# Mutating a minibinder against a Nereida Hint domain protein

The target was a Hedgehog/Intein (Hint) domain-containing protein from Nereida.

Target sequence: MEPKMAGRTAEQVNTYARTDHSNGVHELHTSGFVPGTLIMTAEGELPVEYLNAGDRIVSRNRGLVRLHGVHQSSDILDPIHMSAHALGPDVPRGHLSLRTDQPVLLRNWLAKALRGTPQAIIYAEKLVNGETIVRGTKRRTTLLHLQFDAPQIIYVNGLEMIVERARIASLTE

Starting binder sequence: DDDDDESDEEREKRRKRREWLKNQKPPPVPSGFTPEETKAFLKMVKEAYKKEGVDPKKKSLVAATNIRVLGEFLDKYGKLNNQ

The predicted pose of the binder on its target:
Amino acid sequence: MEPKMAGRTAEQVNTYARTDHSNGVHELHTSGFVPGTLIMTAEGELPVEYLNAGDRIVSRNRGLVRLHGVHQSSDILDPIHMSAHALGPDVPRGHLSLRTDQPVLLRNWLAKALRGTPQAIIYAEKLVNGETIVRGTKRRTTLLHLQFDAPQIIYVNGLEMIVERARIASLTE
Amino acid sequence: DDDDDESDEEREKRRKRREWLKNQKPPPVPSGFTPEETKAFLKMVKEAYKKEGVDPKKKSLVAATNIRVLGEFLDKYGKLNNQ
Repeated sequence: MEPKMAGRTAEQVNTYARTDHSNGVHELHTSGFVPGTLIMTAEGELPVEYLNAGDRIVSRNRGLVRLHGVHQSSDILDPIHMSAHALGPDVPRGHLSLRTDQPVLLRNWLAKALRGTPQAIIYAEKLVNGETIVRGTKRRTTLLHLQFDAPQIIYVNGLEMIVERARIASLTE
Repeated sequence: DDDDDESDEEREKRRKRREWLKNQKPPPVPSGFTPEETKAFLKMVKEAYKKEGVDPKKKSLVAATNIRVLGEFLDKYGKLNNQ
């Protein structure tokens, strides 16, 4: 009765897409990264918790951009755990944990497999495959929110990820 | 208890950042590059090594050079692609 497994990776990712994981969370979700997440900067790949205002971040769409600040929060969320190499050699570099709603920009064969396009923006939760990319348990998690003047495509453990312009109440001066 | 005290934790964070950068390896070519982008990027890296006399034993210098060139490459090709 079981259908062929060869085509299920894309379907497993898409099946997760219809679940709303942000009910009851009231924070800035699109820019937050857990400690240990590797961000490519002009000085090198750095864990996000080592970043400072003024650091120059490598942005796919804008070259080197200035980080205006980092805001820390403590939120309850279901992290998506991605094993090293889950999406290809050194993709991600090392283990990577993401918010469920982190937009990931995929290109090449994976975007074609999932959307039939040369590239696709896919939320991290839609990448779950039950093997190398799995959903973790809901827990209180430290998040570091990167603040930019404009939307960026940055490199996170070797993956391209979209970070929207952060709007934080303490920065509305 | 004043704001000007540097905690042991802040001192350790600054030390860890410095050591991380000192010991980092050159990152791989970004996974989203096309073969044409990869070729163009690596050519710029090789030219930077020749111009600046980059010592391959200085891993942090190699890494810093590659990342600087990546930023320059993306600035140049991002503008061309965003016509």

All structures and outcomes below are computed predictions, and none has been checked by experiment.

1. Arg17His + Ile67Val + Asp75Tyr was made on the starting binder, the first template. In helix 1, Arg17 formed salt bridges with target Glu43 and Asp55, packed against Leu46 and Tyr50, and hydrogen-bonded to the Tyr50 backbone. In helix 3, Ile67 lay against target Met40, Ala42 and Gly44, while Asp75 grazed Arg62 and Gly63. Our model suggested that these mutations greatly hinder recognition of the target. No reliable complex emerged. Losing the salt bridges is a plausible cause, though the other mutations may have contributed.

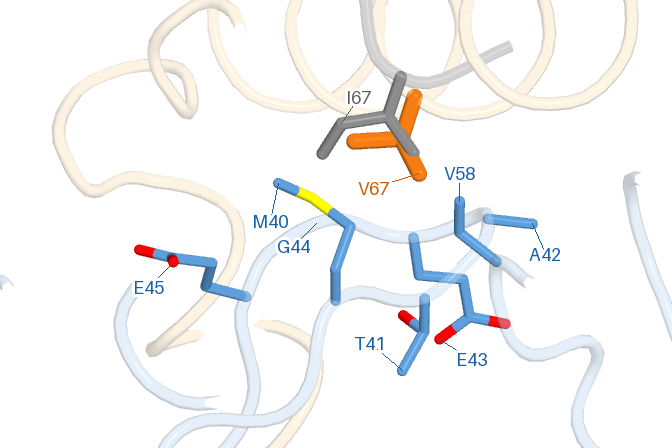
Ile67Val near target Met40, Ala42 and Gly44, with the old side chain gray, the new one orange and target residues blue. Only one of the repeated predictions is pictured each time, with dashes for its possible hydrogen bonds; the discussion ignores those that don't recur across predictions.

2. Leu74Phe + Asp75Glu + Gly78Ala altered helix 3, where Leu74 rested on target Arg60 and Tyr155, Asp75 made only glancing contact, and Gly78 had no steady partner. With these mutations included, the binder was predicted to outbind the template, and it became the new template. Phe74 added target Val58 to its partners, although binder Leu70 lost that contact. Glu75 packed on target Gly63, and Ala78 brushed Asn61. The aromatic ring may fill this site better, but its contribution was not isolated.

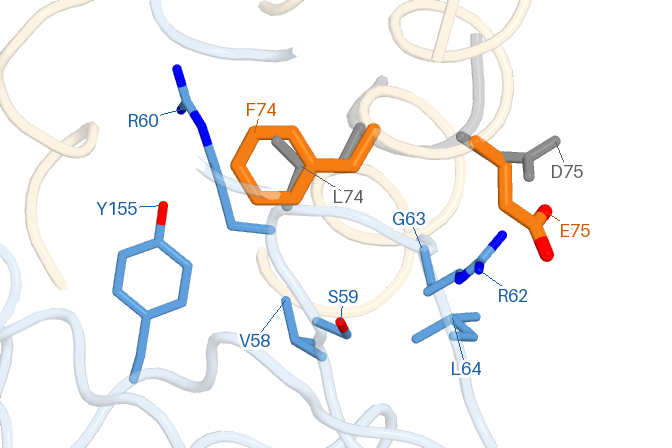
Leu74Phe and Asp75Glu with target Val58, Arg60, Gly63 and Tyr155.

3. Arg17Asp + Phe74Trp + Glu75Ser replaced the salt-bridging arginine, the ring on target Val58, Arg60 and Tyr155, and the glutamate on target Gly63. This mutant was expected to bind far less avidly than the template. Its placement on the target was uncertain. An aspartate facing target Glu43 and Asp55 would probably be repelled, and tryptophan may be too bulky for position 74.

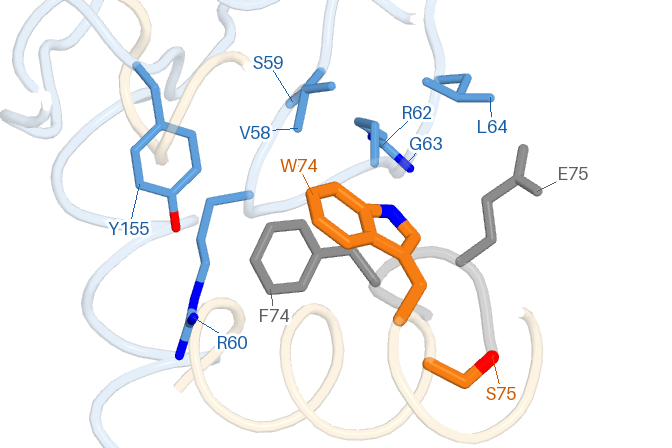
Phe74Trp and Glu75Ser, laid onto the template's pose, with target Val58, Arg60, Gly63 and Tyr155.

4. Pro35Lys changed a helix 2 residue with no lasting target contact. Versus the template, the variant was predicted to be about as good a binder, and it was not kept. Lys35 found no partner either, suggesting that this position matters little to the interface.

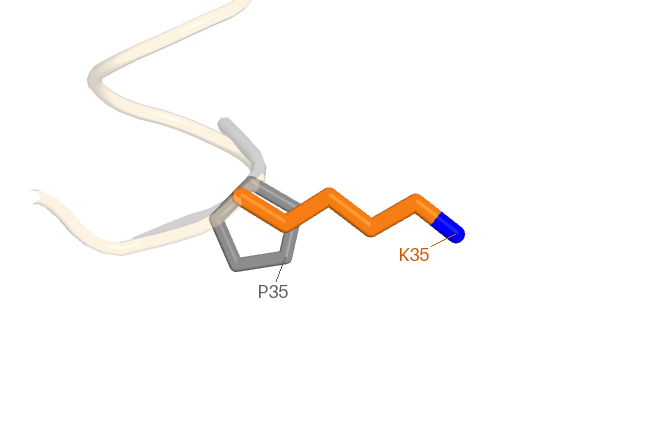
Pro35Lys, with no target residue close enough to be drawn.

5. Lys16Arg + Pro27Thr + Arg68Gln involved three regions of the binder. Lys16 in helix 1 leaned on target Tyr50, Pro27 in the following loop packed on target Met40, and Arg68 in helix 3 skimmed target Ala42 and Leu64. Were these mutations adopted, the model indicated, the target would be held much more weakly. Arg16 stayed on Tyr50, but Thr27 and Gln68 had no steady contacts. Target Arg107 gained a hydrogen bond to the binder's Gly32 backbone and a salt bridge with its Glu37, evidently too little to compensate. Proline's rigid, nonpolar ring may suit Met40 better than threonine does.

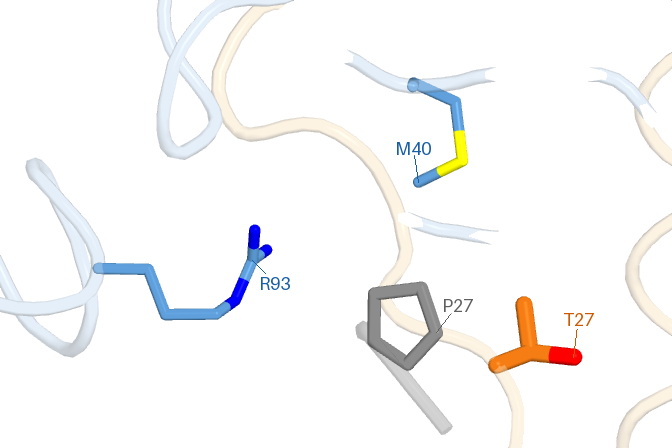
Pro27Thr with target Met40 and Arg93.

6. Pro28Phe replaced the next loop residue, which lightly touched target Asp90 and Arg93. Our model suggested that this mutation hinders recognition of the target. Phe28 settled on nothing, although binder Ser31 now packed on target Val91 and binder Glu37 paired with target Arg107. Proline restricts the backbone, so its value here may lie in shaping the loop.

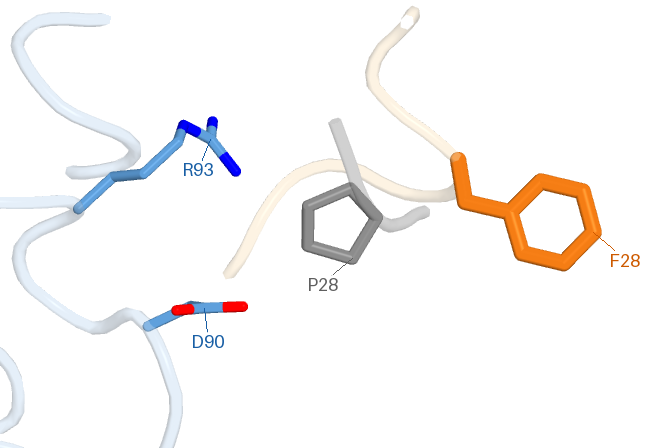
Pro28Phe with target Asp90 and Arg93.

7. Phe74Tyr added a hydroxyl to the ring lying on target Val58, Arg60 and Tyr155. As long as it carried this mutation, the binder was expected to underperform the template by a wide margin. Tyr74 packed against and hydrogen-bonded to Tyr155 but left Val58 and Arg60. The binder's loop gained contacts with target Val91, Arg93 and Asn108, while its Leu21 lost target Gly44. Accommodating the hydroxyl probably drew the ring out of its seat, so a new hydrogen bond need not be a net gain.

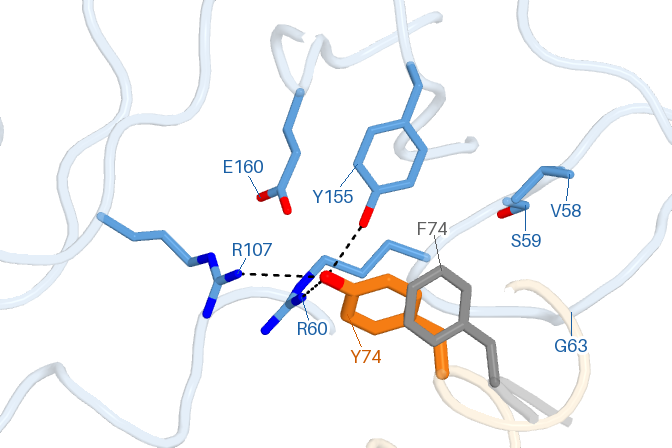
Phe74Tyr with target Val58, Arg60, Tyr155 and Glu160.

8. Arg17Ile + Pro28Val + Pro30Asp + Glu75Lys exchanged the arginine paired with target Glu43 and Asp55, the prolines beside target Arg93 and Tyr155, and the glutamate on target Gly63. The mutant was predicted to bind much less avidly than the template. The model could not place it with confidence. Isoleucine cannot form salt bridges, and removing two prolines may have loosened the loop, but the effects cannot be separated.

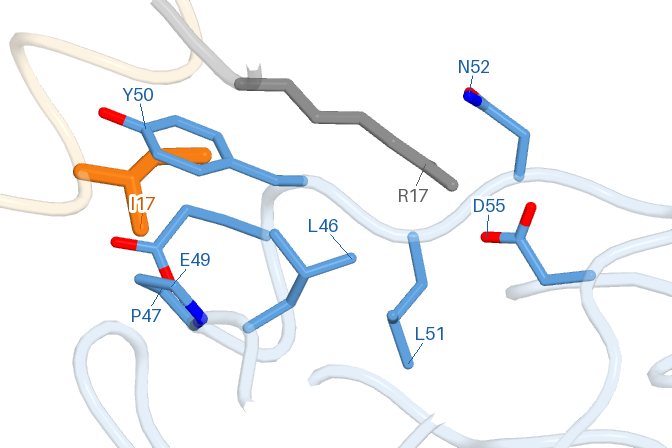
Arg17Ile, laid onto the template's pose, with target Leu46, Tyr50 and Asp55.

9. Arg17Ser + Leu21Gly + Pro27Glu + Ala78Val changed Arg17 along with its helix 1 neighbor Leu21, which covered target Glu43, Gly44 and Leu46. Pro27 sat on target Met40, and Ala78 just reached target Asn61. Versus the template, this variant was probably a far weaker binder, according to the model. No dependable binding mode was found. Serine and glycine would strip away much of this helix face, and glycine tends to destabilize helices.

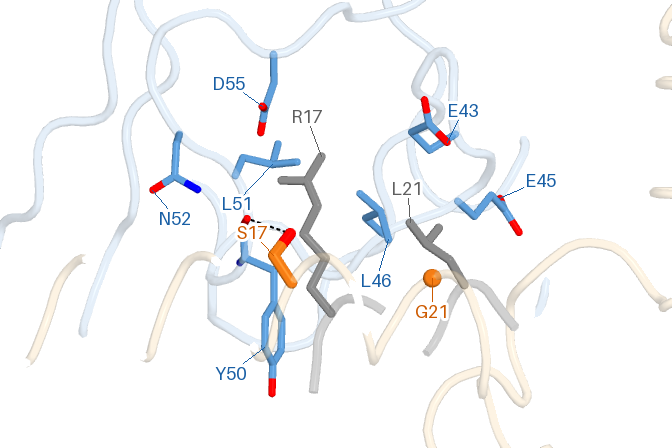
Arg17Ser and Leu21Gly with target Glu43, Leu46, Tyr50 and Asp55.

10. Ser31Glu altered a loop residue in faint contact with target Arg107 and Asn108. With this mutation adopted, the target was predicted to be held more tightly, and the variant became the template. The Glu31 backbone hydrogen-bonded to target Arg60, and binder Ala78 packed on target Arg62. Binder Gln24 traded its hydrogen bond to target Glu43 for packing on Gly44 and Glu45, while binder Trp20 lost its hold on Glu45 and Leu46. A negative charge may suit the nearby target arginines, though Glu31 showed no salt bridge.

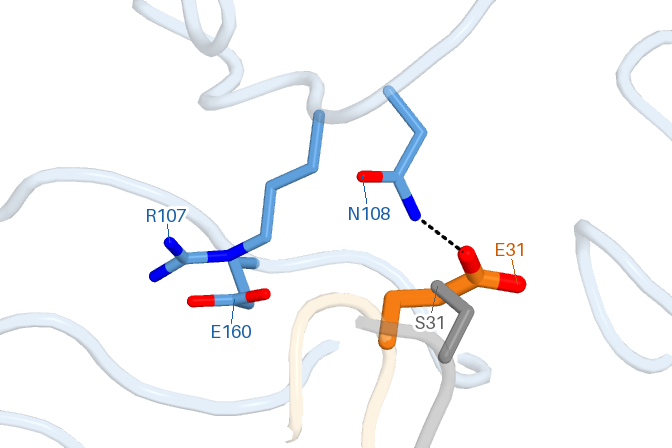
Ser31Glu with target Arg107, Asn108 and Glu160.

11. Leu70Met + Glu75Val + Ala78Ser returned to helix 3. In this template, Leu70 grazed target Met40, Glu75 skirted Arg62, Gly63 and Leu64, and Ala78 packed on Arg62. Our model suggested that the combination strongly hinders recognition of the target. Met70 packed on Met40 and Val75 on Gly63, but Ser78 lost Arg62. Binder Glu31 lost its bond to target Arg60, and Trp20 and Gln24 reverted to their earlier contacts. These exchanges do not readily explain so large a decline.

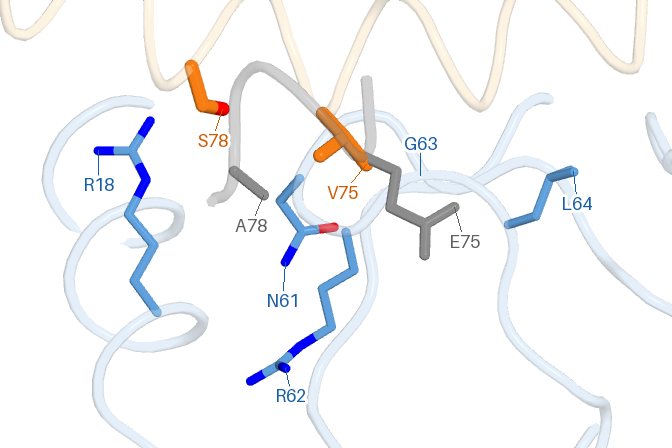
Glu75Val and Ala78Ser with target Asn61, Arg62, Gly63 and Leu64.

12. Lys16Arg, made alone, replaced the lysine resting on target Tyr50. With this mutation included, the binder was expected to track the template closely, and the template was retained. Arg16 made the same contact, so either long, basic side chain seems to serve. This points to Pro27Thr or Arg68Gln as the likelier liability in variant 5.

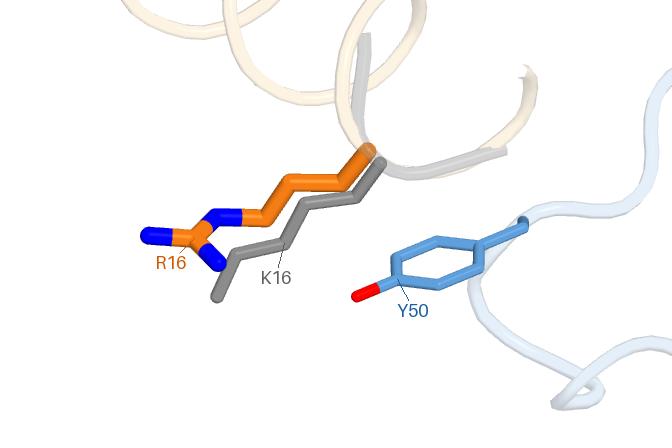
Lys16Arg with target Tyr50.

13. Lys16Arg + Phe33Leu + Thr65Val + Ile67Thr joined that mutation to three others. Phe33, in the loop, packed on target Arg60. In helix 3, Thr65 had no steady partner and Ile67 covered target Met40, Ala42 and Gly44. The mutant was predicted to bind more avidly than the template and took its place. Arg16 remained on Tyr50, Leu33 only brushed Arg60, and Val65 stayed clear of the target. Thr67 kept Met40 and Gly44 and added hydrogen bonds to the target backbone at Thr41 and Gly44. Binder Trp20 regained target Glu45 and Leu46, while Gln24 shifted back to Glu43. Threonine is branched like isoleucine but can also satisfy backbone polar groups, a likely though unisolated source of the gain.

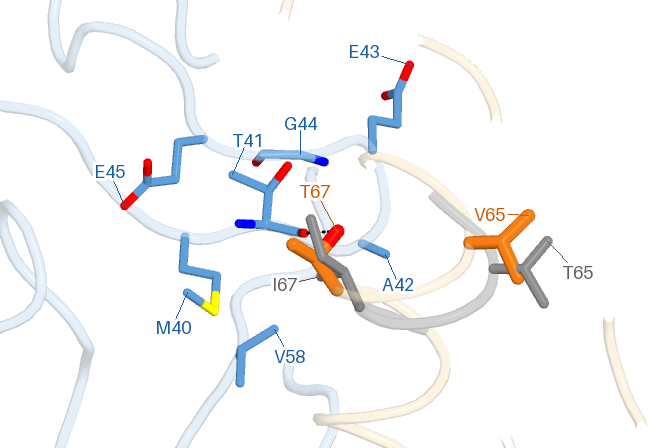
Ile67Thr and Thr65Val with target Met40, Thr41, Ala42 and Gly44.

14. Leu33Ser changed the loop residue that now scarcely reached target Arg60. Versus the template, the variant was predicted to be a much weaker binder. It yielded no trustworthy complex, which the loss of so light a contact hardly explains. A large hydrophobic residue here, whether phenylalanine or leucine, may support the binder's own fold.

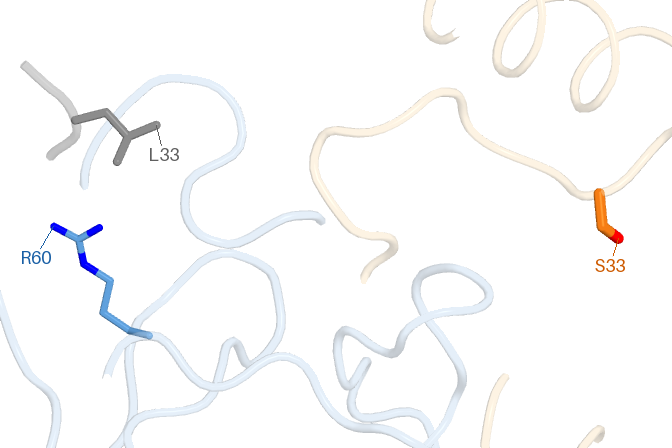
Leu33Ser, laid onto the template's pose, with target Arg60.

15. Arg17His + Trp20Phe + Pro27Ala replaced the salt-bridging arginine and two packing residues. Trp20, in helix 1, lay on target Leu38, Leu46, Pro47 and Tyr50 and hydrogen-bonded to the Glu45 backbone. Pro27 touched target Met40, Glu45 and Arg93. Were these mutations adopted, the target would be expected to be held more weakly. His17 and Phe20 preserved the packing but lost the salt bridges and hydrogen bonds, and Ala27 barely reached its partners. The binder's loop also exchanged a hydrogen bond to target Asn108 for one to Arg60. Packing alone thus appears unable to replace the polar contacts of helix 1.

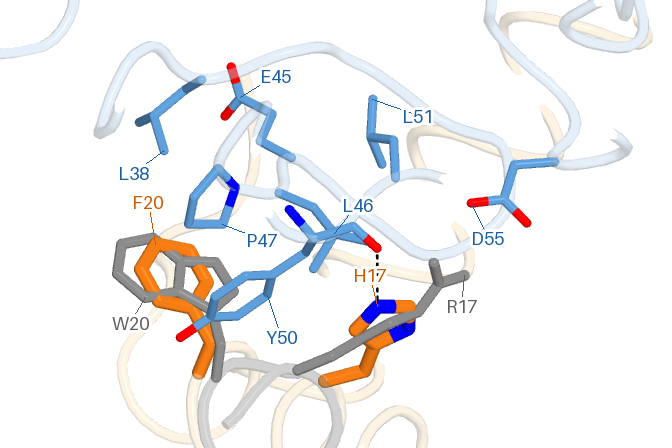
Trp20Phe and Arg17His with target Leu38, Glu45, Leu46, Pro47, Tyr50 and Asp55.

16. Thr38Arg + Thr67Lys + Leu70Phe + Glu75Asp altered helices 2 and 3. Thr38 had no steady partner, Thr67 bonded to the target backbone at Thr41 and Gly44, Leu70 packed on target Val58, and Glu75 grazed target Arg62, Gly63 and Leu64. Our model suggested that these mutations severely hinder recognition of the target. The binder shifted position, leaving Lys67 and Asp75 with only glancing contacts and Arg38 and Phe70 with no steady ones. Binder Ala64 and Arg68 also left target Glu43 and Ala42. The larger residues at 67 and 70 may have pushed helix 3 away.

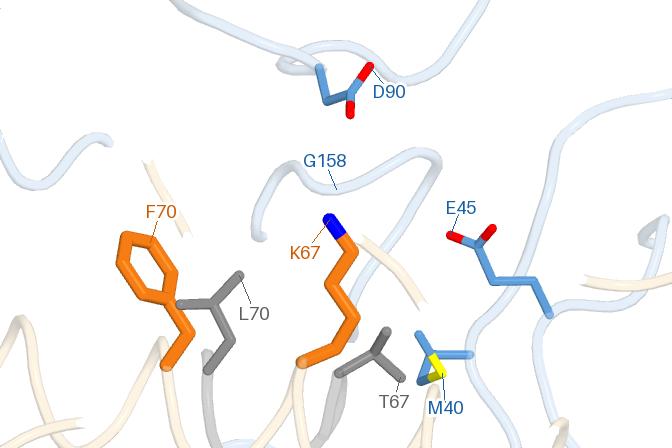
Thr67Lys and Leu70Phe, with the old binder laid onto the new pose, near target Met40, Glu45, Asp90 and Gly158.

Variant 13 was the best overall, with a confidently modelled interface and predicted binding far better than that of the starting design. It carried Lys16Arg + Ser31Glu + Phe33Leu + Thr65Val + Ile67Thr + Leu74Phe + Asp75Glu + Gly78Ala.

Final binder sequence: DDDDDESDEEREKRRRRREWLKNQKPPPVPEGLTPEETKAFLKMVKEAYKKEGVDPKKKSLVAAVNTRVLGEFFEKYAKLNNQ

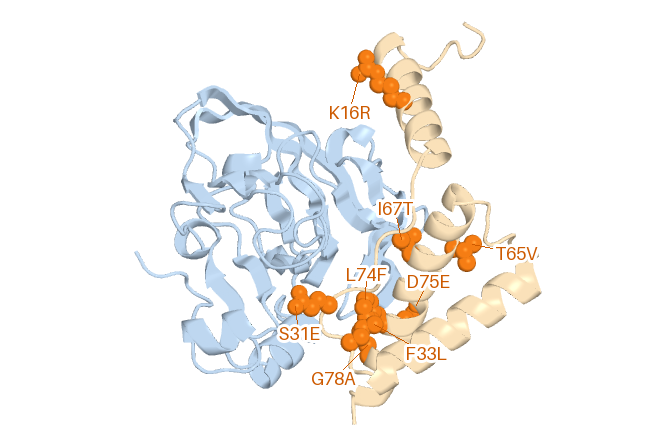
The final complex, with the target pale blue, the binder pale orange and side chains that differ from the start as orange spheres.

For this target, the predictions favor a binder that combines close packing with well-placed polar groups. In helix 1, they favor Arg17 against target Glu43 and Asp55, with Trp20 and Leu21 covering the patch around target Leu46 and either lysine or arginine at 16 on target Tyr50. Every variant lacking Arg17 fared worse, although each carried other mutations too. In the loop, they favor prolines at 27 and 28, glutamate at 31 and a large hydrophobic residue at 33. In helix 3, they favor a compact hydrogen-bonding threonine at 67, leucine at 70, and phenylalanine at 74 against target Val58, Arg60 and Tyr155. The clearest things to avoid, each tried alone, are tyrosine at 74, serine at 33 and phenylalanine at 28. Combined mutations also argue, less directly, against an acidic residue at 17 and extra bulk at 67 and 70.